Designing a minibinder against a DUF1579 domain-containing protein

The target is a DUF1579 domain-containing protein from Alphaproteobacteria.

Target sequence: MTDRTFLQLNGSWNADPNDPAPEVREDGSKLSLQFGLNHSAYEATTDEKGLLAFGGCSEWRLGSTNDEGWYRGQCRYSGIAPAWGEFYEIVGADPLAHAPTDWKVTNRVDAGKRHFLFYLRDETFECFADEWAFSRQR

Starting binder sequence: RSPLERKLESIVSYLLRDAPPEVARVVRAAEEKLVEDARAAGRGDPAALERIRNRLRELAAMPKYRSDPEARRVIYEGILEIFEDPELRAALR

Predicted complex (target, then binder):
């Protein structure tokens, strides 16, 4: 049964649509995604970076599909998610949640984890984790 | 006007259909630069098409349009048409 919904989590920020340059760092079950901020449509400076920190991360992936591919049905949840380019939590029953085969496992305990997804220009980031937080970096 | 210029003007016309004045001003300024880059592409500037792609992405990220799935679809389908339609690409030669 499929009853998933996409909850958009970003409001006052987003990644640079042309050069987000995402970098993932693992530290045990803590995971961070650093990226360039959108300075043309949001309050940010040209070189300013954002950081998404995920606590209790059990697995993550950075898929190689991109924004144009989303509109061709090539990305995770193409035609299903409300829009490309946003940061989502996916809530509810979703038989596609673990369908990819390239998850990087950081902790084998994944019961009750929240599912996060961030569409970037050239990559789609996903993880399962307990919590998230956004902060700005210099 | 080249076929690329007409395509870009068509995309912008769609975005302007219900744009409030402050959004319309930004979009019209972007159109001027898109047309300049279309002409540069016709003159053989190898970076002009990438500048067009990037500017269209910036328009899709504007607050008015980032929450409008149809506007985003129009922009991104426009990008795909520009970069994958042999007739549009041939017209740049």
């Amino acid at each position: 049964m499929t009853d998933r919904t996409f909850l958009q989590l970003n409001g006052s920020w987003n990644a640079d649509p042309n050069d987000p340059a995402p970098e993932v760092r693992e530290d045990g079950s803590k995971l961070s995604l650093q990226f360039g901020l959108n300075h043309s449509a949001y309050e940010a400076t040209t070189d300013e970076k954002g950081l998404l920190a995920f606590g209790g991360c059990s697995e993550w992936r950075l898929g190689s599909t991109n924004d144009e591919g989303w509109y061709r049905g090539q990305c995770r949840y193409s035609g299903i998610a409300p829009a490309w380019g946003e940061f989502y939590e996916i809530v509810g029953a979703d038989p596609l949640a673990h369908a990819p085969t390239d998850w990087k496992v950081t902790n084998r305990v994944d019961a009750g984890k929240r599912h996060f997804l961030f569409y970037l220009r050239d990559e789609t980031f996903e993880c399962f984790a307990d919590e998230w937080a956004f902060s700005r970096q210099r | 006007r080249s076929p690329l210029e007409r395509k870009l003007e068509s995309i912008v016309s769609y975005l302007l259909r219900d744009a409030p004045p402050e959004v319309a001003r930004v979009v019209r300024a972007a159109e001027e630069k898109l047309v300049e880059d279309a002409r540069a592409a016709g003159r053989g500037d190898p970076a002009a098409l990438e500048r067009i792609r990037n500017r269209l992405r910036e328009l899709a990220a504007m607050p008015k349009y980032r929450s409008d799935p149809e506007a985003r679809r129009v922009i991104y389908e426009g990008i795909l048409e520009i970069f994958e339609d042999p007739e549009l690409r041939a017209a740049l030669r």

Every structure and effect described here is a computed prediction, not a measurement.

Mutant 1. After E50Y/Y76T, the binder is predicted to hold the target far more loosely than the starting design does. Originally, binder E50 in helix 3 forms a salt bridge with target R121, while Y76 in helix 5 hydrogen-bonds to target D67 and rests against D67, E68 and Y71. The mutant has no reliable bound arrangement. Tyrosine lacks glutamate's charge and threonine lacks the ring's reach, so either loss could be responsible. The starting design is kept.

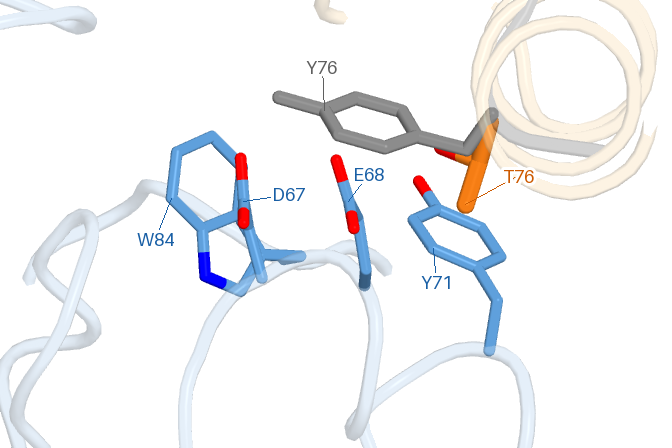
Y76T, laid onto the earlier pose, with the old side chain gray, the new one orange and target D67, E68, Y71 and W84 blue. The close-ups each come from a single predicted structure, whose polar contacts are dashed; the text follows the consensus of the predictions, so the two can differ.

Mutant 2. For E58K/L80I, predicted binding is stronger than that of the starting design. Binder E58 hydrogen-bonds to target N18, whereas K58 only grazes P17, N18 and S40. I80 lies against target E68 and R72 just as leucine does, and binder R57 gains packing against target D67. Isoleucine may fit better, or lysine may suit a rather acidic site; the two effects cannot be separated. Both mutations are carried forward.

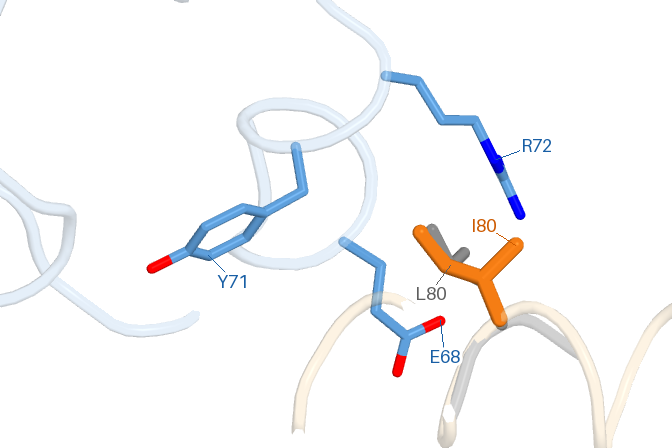
L80I beside target E68, Y71 and R72.

Mutant 3. Given A61G/I80V, the model expects diminished binding relative to the best design so far. Binder A61 sits against target P17, but glycine gives up that contact and merely brushes target A41. V80 still meets target E68 and R72. Although binder R66 gains a hydrogen bond to the A41 backbone, target D67 loses its packing with R57 and its hydrogen bond with Y76. Smaller side chains probably loosen the fit, and glycine may also destabilize helix 3.

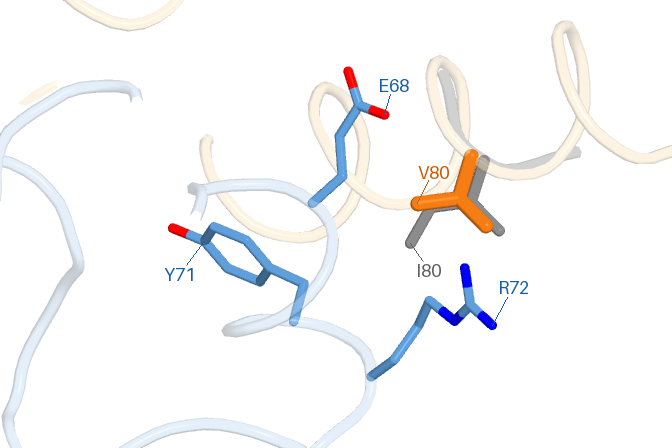
I80V beside target E68, Y71 and R72.

Mutant 4. In this model, R53N/R72V appears to leave the binder much worse at binding. Binder R53 forms a salt bridge with target E68, while N53 only skims target R121. Binder R72 touches target A83, hydrogen-bonds to the W84 backbone and pairs with E86; valine exchanges all this for contact with target Y71. The bridge from binder E50 to R121 also disappears. Lost charge pairing is a plausible cause, though this mutant cannot show which arginine matters more.

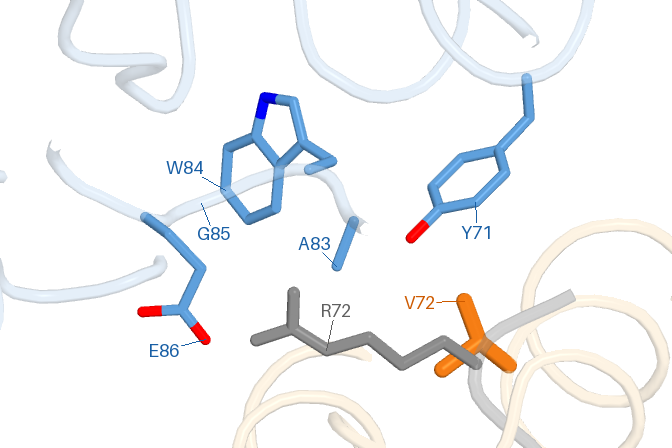
Binder R72V with target Y71, A83, W84, G85 and E86.

Mutant 5. After K58E/I80R, the modelled hold on the target is looser than that of the best design so far. Restoring binder E58 restores its hydrogen bond to target N18, and Y76 gains packing on target E68. At binder position 80, however, nonpolar contact with target E68 and R72 gives way to a positive charge near that same R72. Repulsion is a reasonable explanation, although the reversion at 58 may contribute.

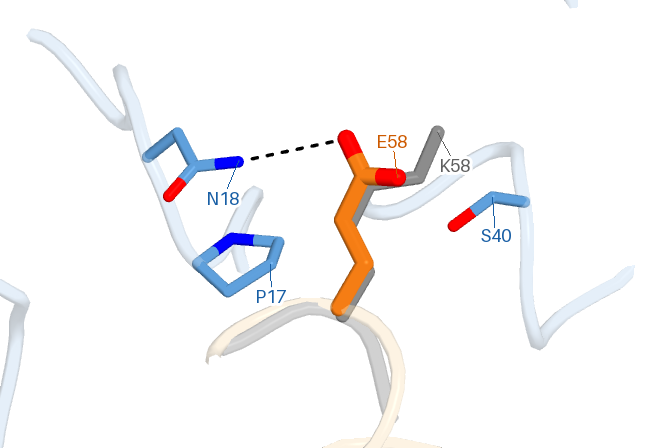
K58E near target P17, N18 and S40.

Mutant 6. The R57Y/R66I mutant has far weaker predicted binding than the best design so far. Binder R57 forms salt bridges with target D67 and E68 and lies against N18, D67 and R121. R66, in binder helix 4, hydrogen-bonds to target Y42 and pairs with E86, packing against both. The model cannot place the mutant with confidence. Neither replacement is charged, so these acidic target residues presumably lose important partners.

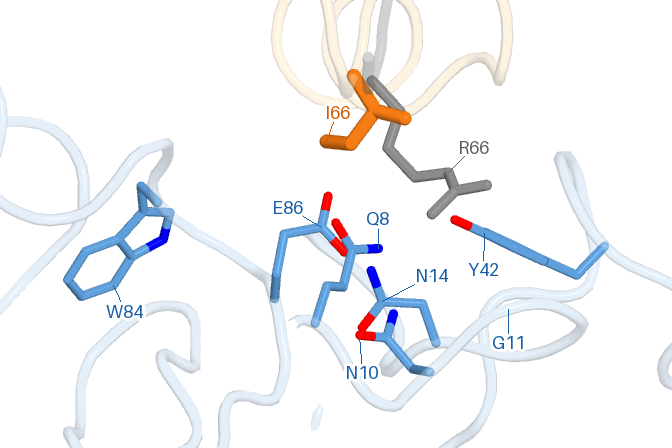
R66I, laid onto the earlier pose, with target N10, G11, Y42, W84 and E86.

Mutant 7. With A61M/I80D, binding is expected to be greatly diminished. Binder A61 fits against target P17 and I80 against target E68 and R72, but no dependable complex emerges for their replacements. Methionine may be too large for the space beside P17. Aspartate removes a nonpolar surface and would bring negative charge near E68, which could outweigh any attraction to target R72.

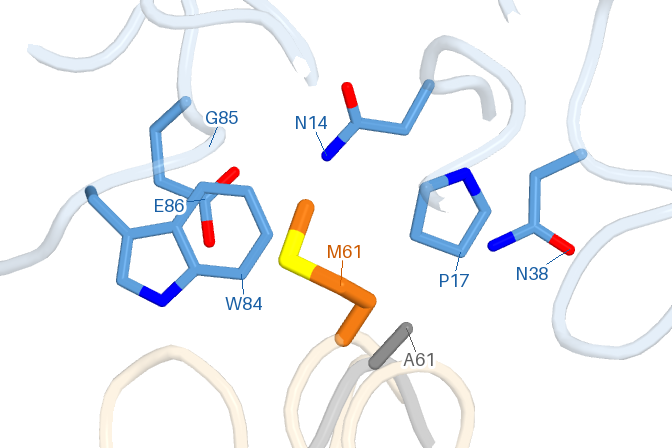
A61M with target N14, P17, N38, W84, G85 and E86.

Mutant 8. R57L/E84Q appears, in the model, to make the binder much worse at engaging the target. Both mutations remove salt-bridging charges: binder R57 pairs with target D67 and E68, and binder E84 with target R72. The mutant's placement is uncertain, so its contacts cannot be read. Leucine could imitate the hydrocarbon stem of arginine, but it offers nothing to the target's carboxylates, which may explain part of the decline.

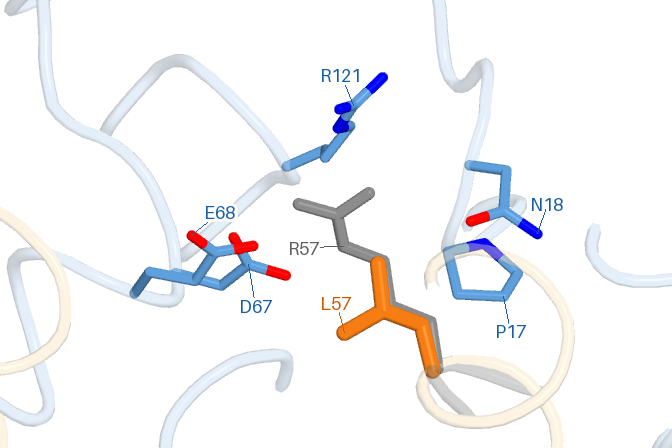
R57L, laid onto the earlier pose, with target P17, N18, D67, E68 and R121.

Mutant 9. After P63I/R66Q, the binder is predicted to hold on far more loosely than the best design so far. Binder P63 makes only glancing contact with target A41, whereas R66 engages target Y42 and E86. The mutant finds no well-defined position on the target. Glutamine can donate hydrogen bonds but cannot replace a salt bridge, and removing proline may alter the local shape of helix 4.

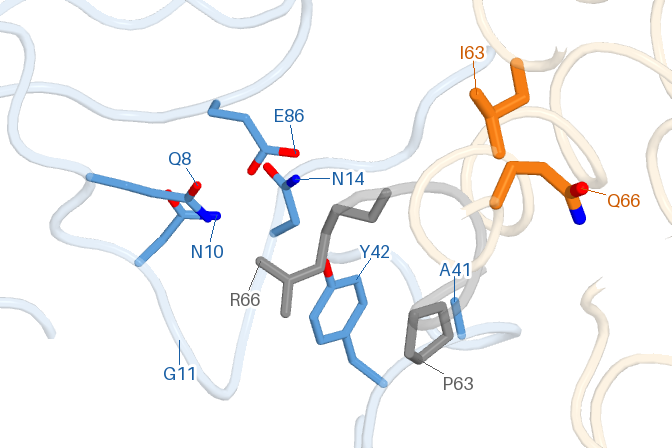
P63I/R66Q, laid onto the earlier pose, with target N10, G11, A41, Y42 and E86.

Mutant 10. For N54F/I80A, computed binding is far weaker than that of the best design so far. Binder N54 rests against target N18 and hydrogen-bonds to it through the backbone, while I80 covers target E68 and R72. No trustworthy arrangement is found for the mutant. A backbone bond needs no particular side chain, so likelier causes are the bulk of phenylalanine, the short reach of alanine, or both.

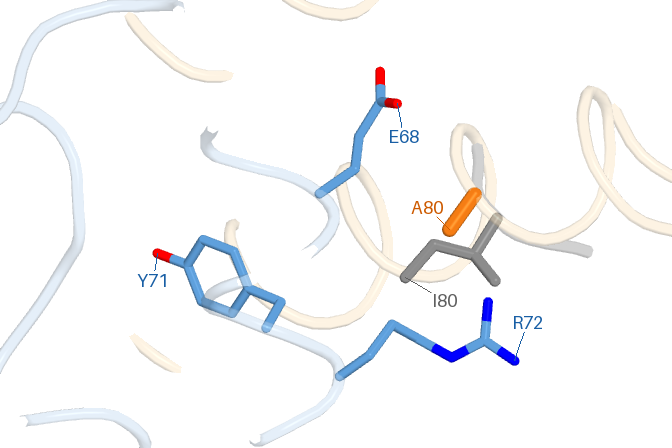
I80A beside target E68, Y71 and R72.

Mutant 11. Given E70P/R72M, the model expects essentially unaltered binding. Binder position 70 has no persistent target contact before or after. M72 gives up the arginine's interactions with target A83, W84 and E86, and only brushes Y71 and W84. Binder R57 loses packing on target D67, while R66 trades its hydrogen bond to target Y42 for contact with G85, including a backbone hydrogen bond. Binder R72 thus seems more replaceable than its contacts suggest. Neither mutation is kept.

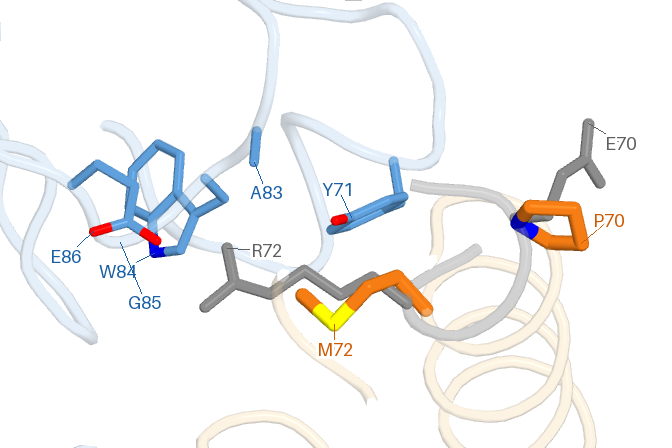
Binder E70P/R72M with target Y71, A83, W84, G85 and E86.

Mutant 12. In this model, N54E/R66A leaves the binder worse at binding. Binder E54 loses the asparagine's contact with target N18, and the binder shifts so that A66 meets target P17 instead of Y42 and E86. Binder R72 now pairs with target D67 and lies against W84, while binder E50 loses its bridge to target R121 and R57 its packing on N18. The new contacts may partly compensate for those lost.

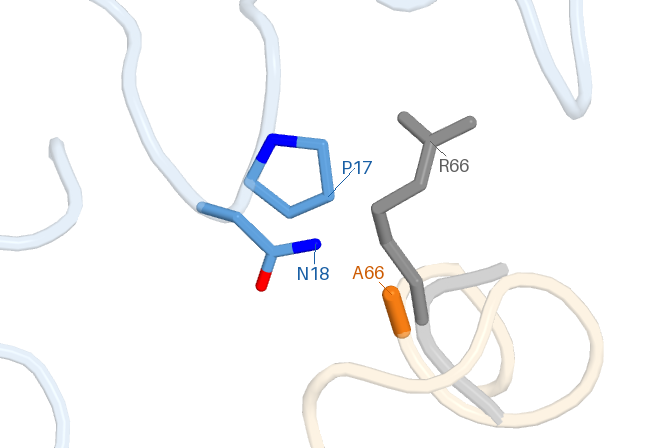
R66A, with the old binder laid onto the new pose, near target P17 and N18.

Mutant 13. After R53Y/K58Y, the predicted grip is far looser than that of the best design so far. Binder R53 supplies a salt bridge to target E68, whereas K58 hardly reaches target P17, N18 and S40. The model settles on no convincing complex with the tyrosines. As in mutant 4, losing the bridge to E68 is a likely factor, although crowding by either ring remains possible.

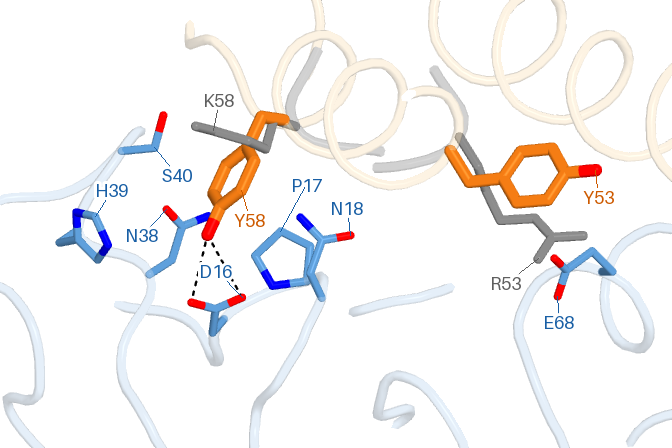
R53Y/K58Y with target P17, N18, S40 and E68 among the surrounding residues.

Mutant 14. The P63S/R66T mutant is computed to bind far more weakly than the best design so far. It alters the same binder positions as mutant 9, which face target A41, Y42 and E86, and again the bound arrangement is unresolved. Threonine is short and neutral, so it probably cannot stand in for arginine at E86. Proline is lost in both mutants, however, and may share the responsibility.

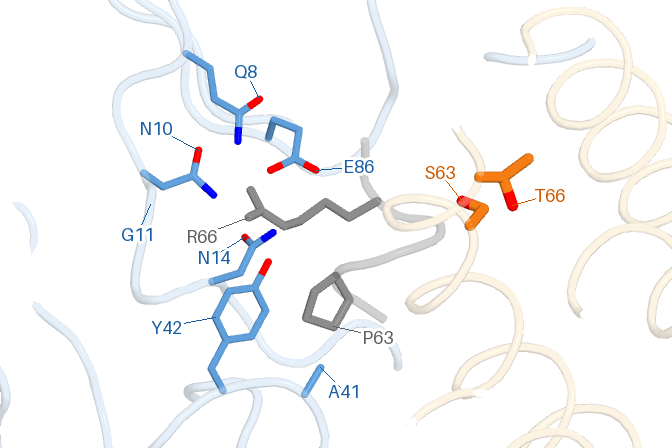
P63S/R66T, laid onto the earlier pose, with target N10, G11, A41, Y42 and E86.

Mutant 15. With R72M/E84N, expected binding is about the same as for the best design so far. Binder M72 lies against target Y71 in place of the arginine's contacts with A83, W84 and E86. Binder N84 only grazes target R72, losing the salt bridge, while N54 gains a hydrogen bond to target R121. The lost bridges apparently add little, or the new contacts offset them. This also points toward R57L as the larger problem in mutant 8. Neither mutation is retained.

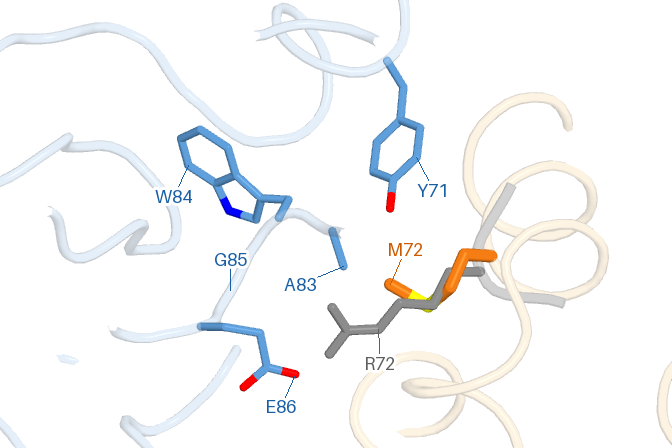
Binder R72M with target Y71, A83, W84, G85 and E86.

Mutant 16. In the model, R57Y/E84D appears to make the binder much worse at binding. Binder D84 keeps the charge that pairs with target R72, on a shorter side chain, but Y57 cannot form the arginine's salt bridges with target D67 and E68. No reliable placement results. Since mutant 15 tolerates losing the charge at 84 altogether, the change at 57 is the more probable cause.

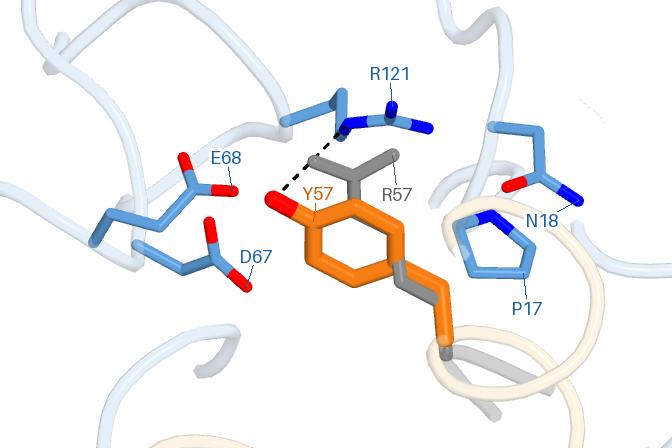
R57Y with target P17, N18, D67, E68 and R121.

Mutant 17. After N54L/R57N, the binder is expected to hold on far more loosely than the best design so far. Leucine replaces a polar binder residue beside target N18, and asparagine lacks the length and charge with which R57 reaches target D67 and E68. The new contacts cannot be established with confidence. Aromatic, aliphatic and polar replacements of R57 all accompany large losses, suggesting a need for its charge, though none is tested alone.

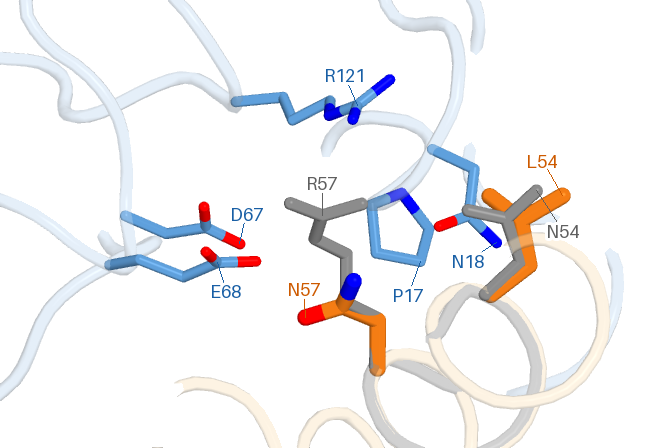
N54L/R57N, laid onto the earlier pose, with target P17, N18, D67, E68 and R121.

Mutant 18. For N54D/K64Y, predicted binding is far stronger than that of the best design so far. Binder D54 keeps the asparagine's packing and backbone hydrogen bond with target N18, and position 64 has no lasting target contact as either residue. Binder R73 gains contact with target Y71, while E50 loses its bridge to target R121 and R57 its packing on target D67. These contacts do not explain so large a gain, and neither mutation can be credited alone. Both are carried forward.

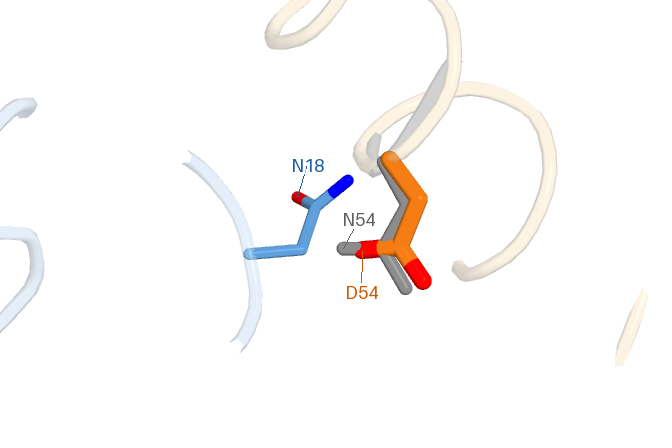
N54D beside target N18.

The best design overall carries N54D/E58K/K64Y/L80I. Its interface is confidently modelled, and its predicted binding is far stronger than that of the starting design.

Final binder sequence: RSPLERKLESIVSYLLRDAPPEVARVVRAAEEKLVEDARAAGRGDPAALERIRDRLRKLAAMPYYRSDPEARRVIYEGIIEIFEDPELRAALR

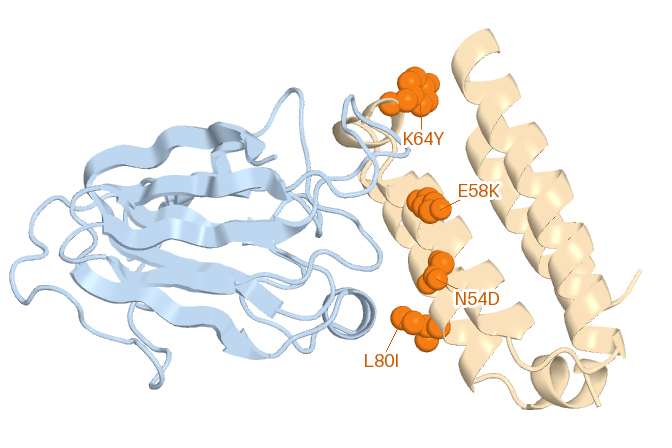
The final complex, with the target pale blue, the binder pale orange and the side chains that differ from the start as orange spheres.

The predictions favor a binder that meets the target's acidic D67 and E68 with long, positive side chains, supplied by R57 and R53 of helix 3. They also favor arginine at binder position 66, which in the final design hydrogen-bonds to the backbone of target N10 and G11 and touches E86. Helix 5 adds a packing surface, with aromatic Y76 over target D67, E68 and Y71, R73 against Y71, and nonpolar I79 and I80 against E68. Near target P17 and N18, compact binder residues are preferred: alanine at 61 and aspartate or asparagine at 54. Binder P63, against target A41 and Y42, is worth retaining, as are K58 and Y64, whose separate contributions are unknown.

Binder positions 72 and 84 appear more tolerant, and the final design manages without the E50 salt bridge. The predictions disfavor neutral replacements of binder R53, R57 or R66, larger residues at 54, glycine or methionine at 61, threonine at 76, and small or charged residues at 80. Because the mutations come in pairs, each of these preferences remains an inference.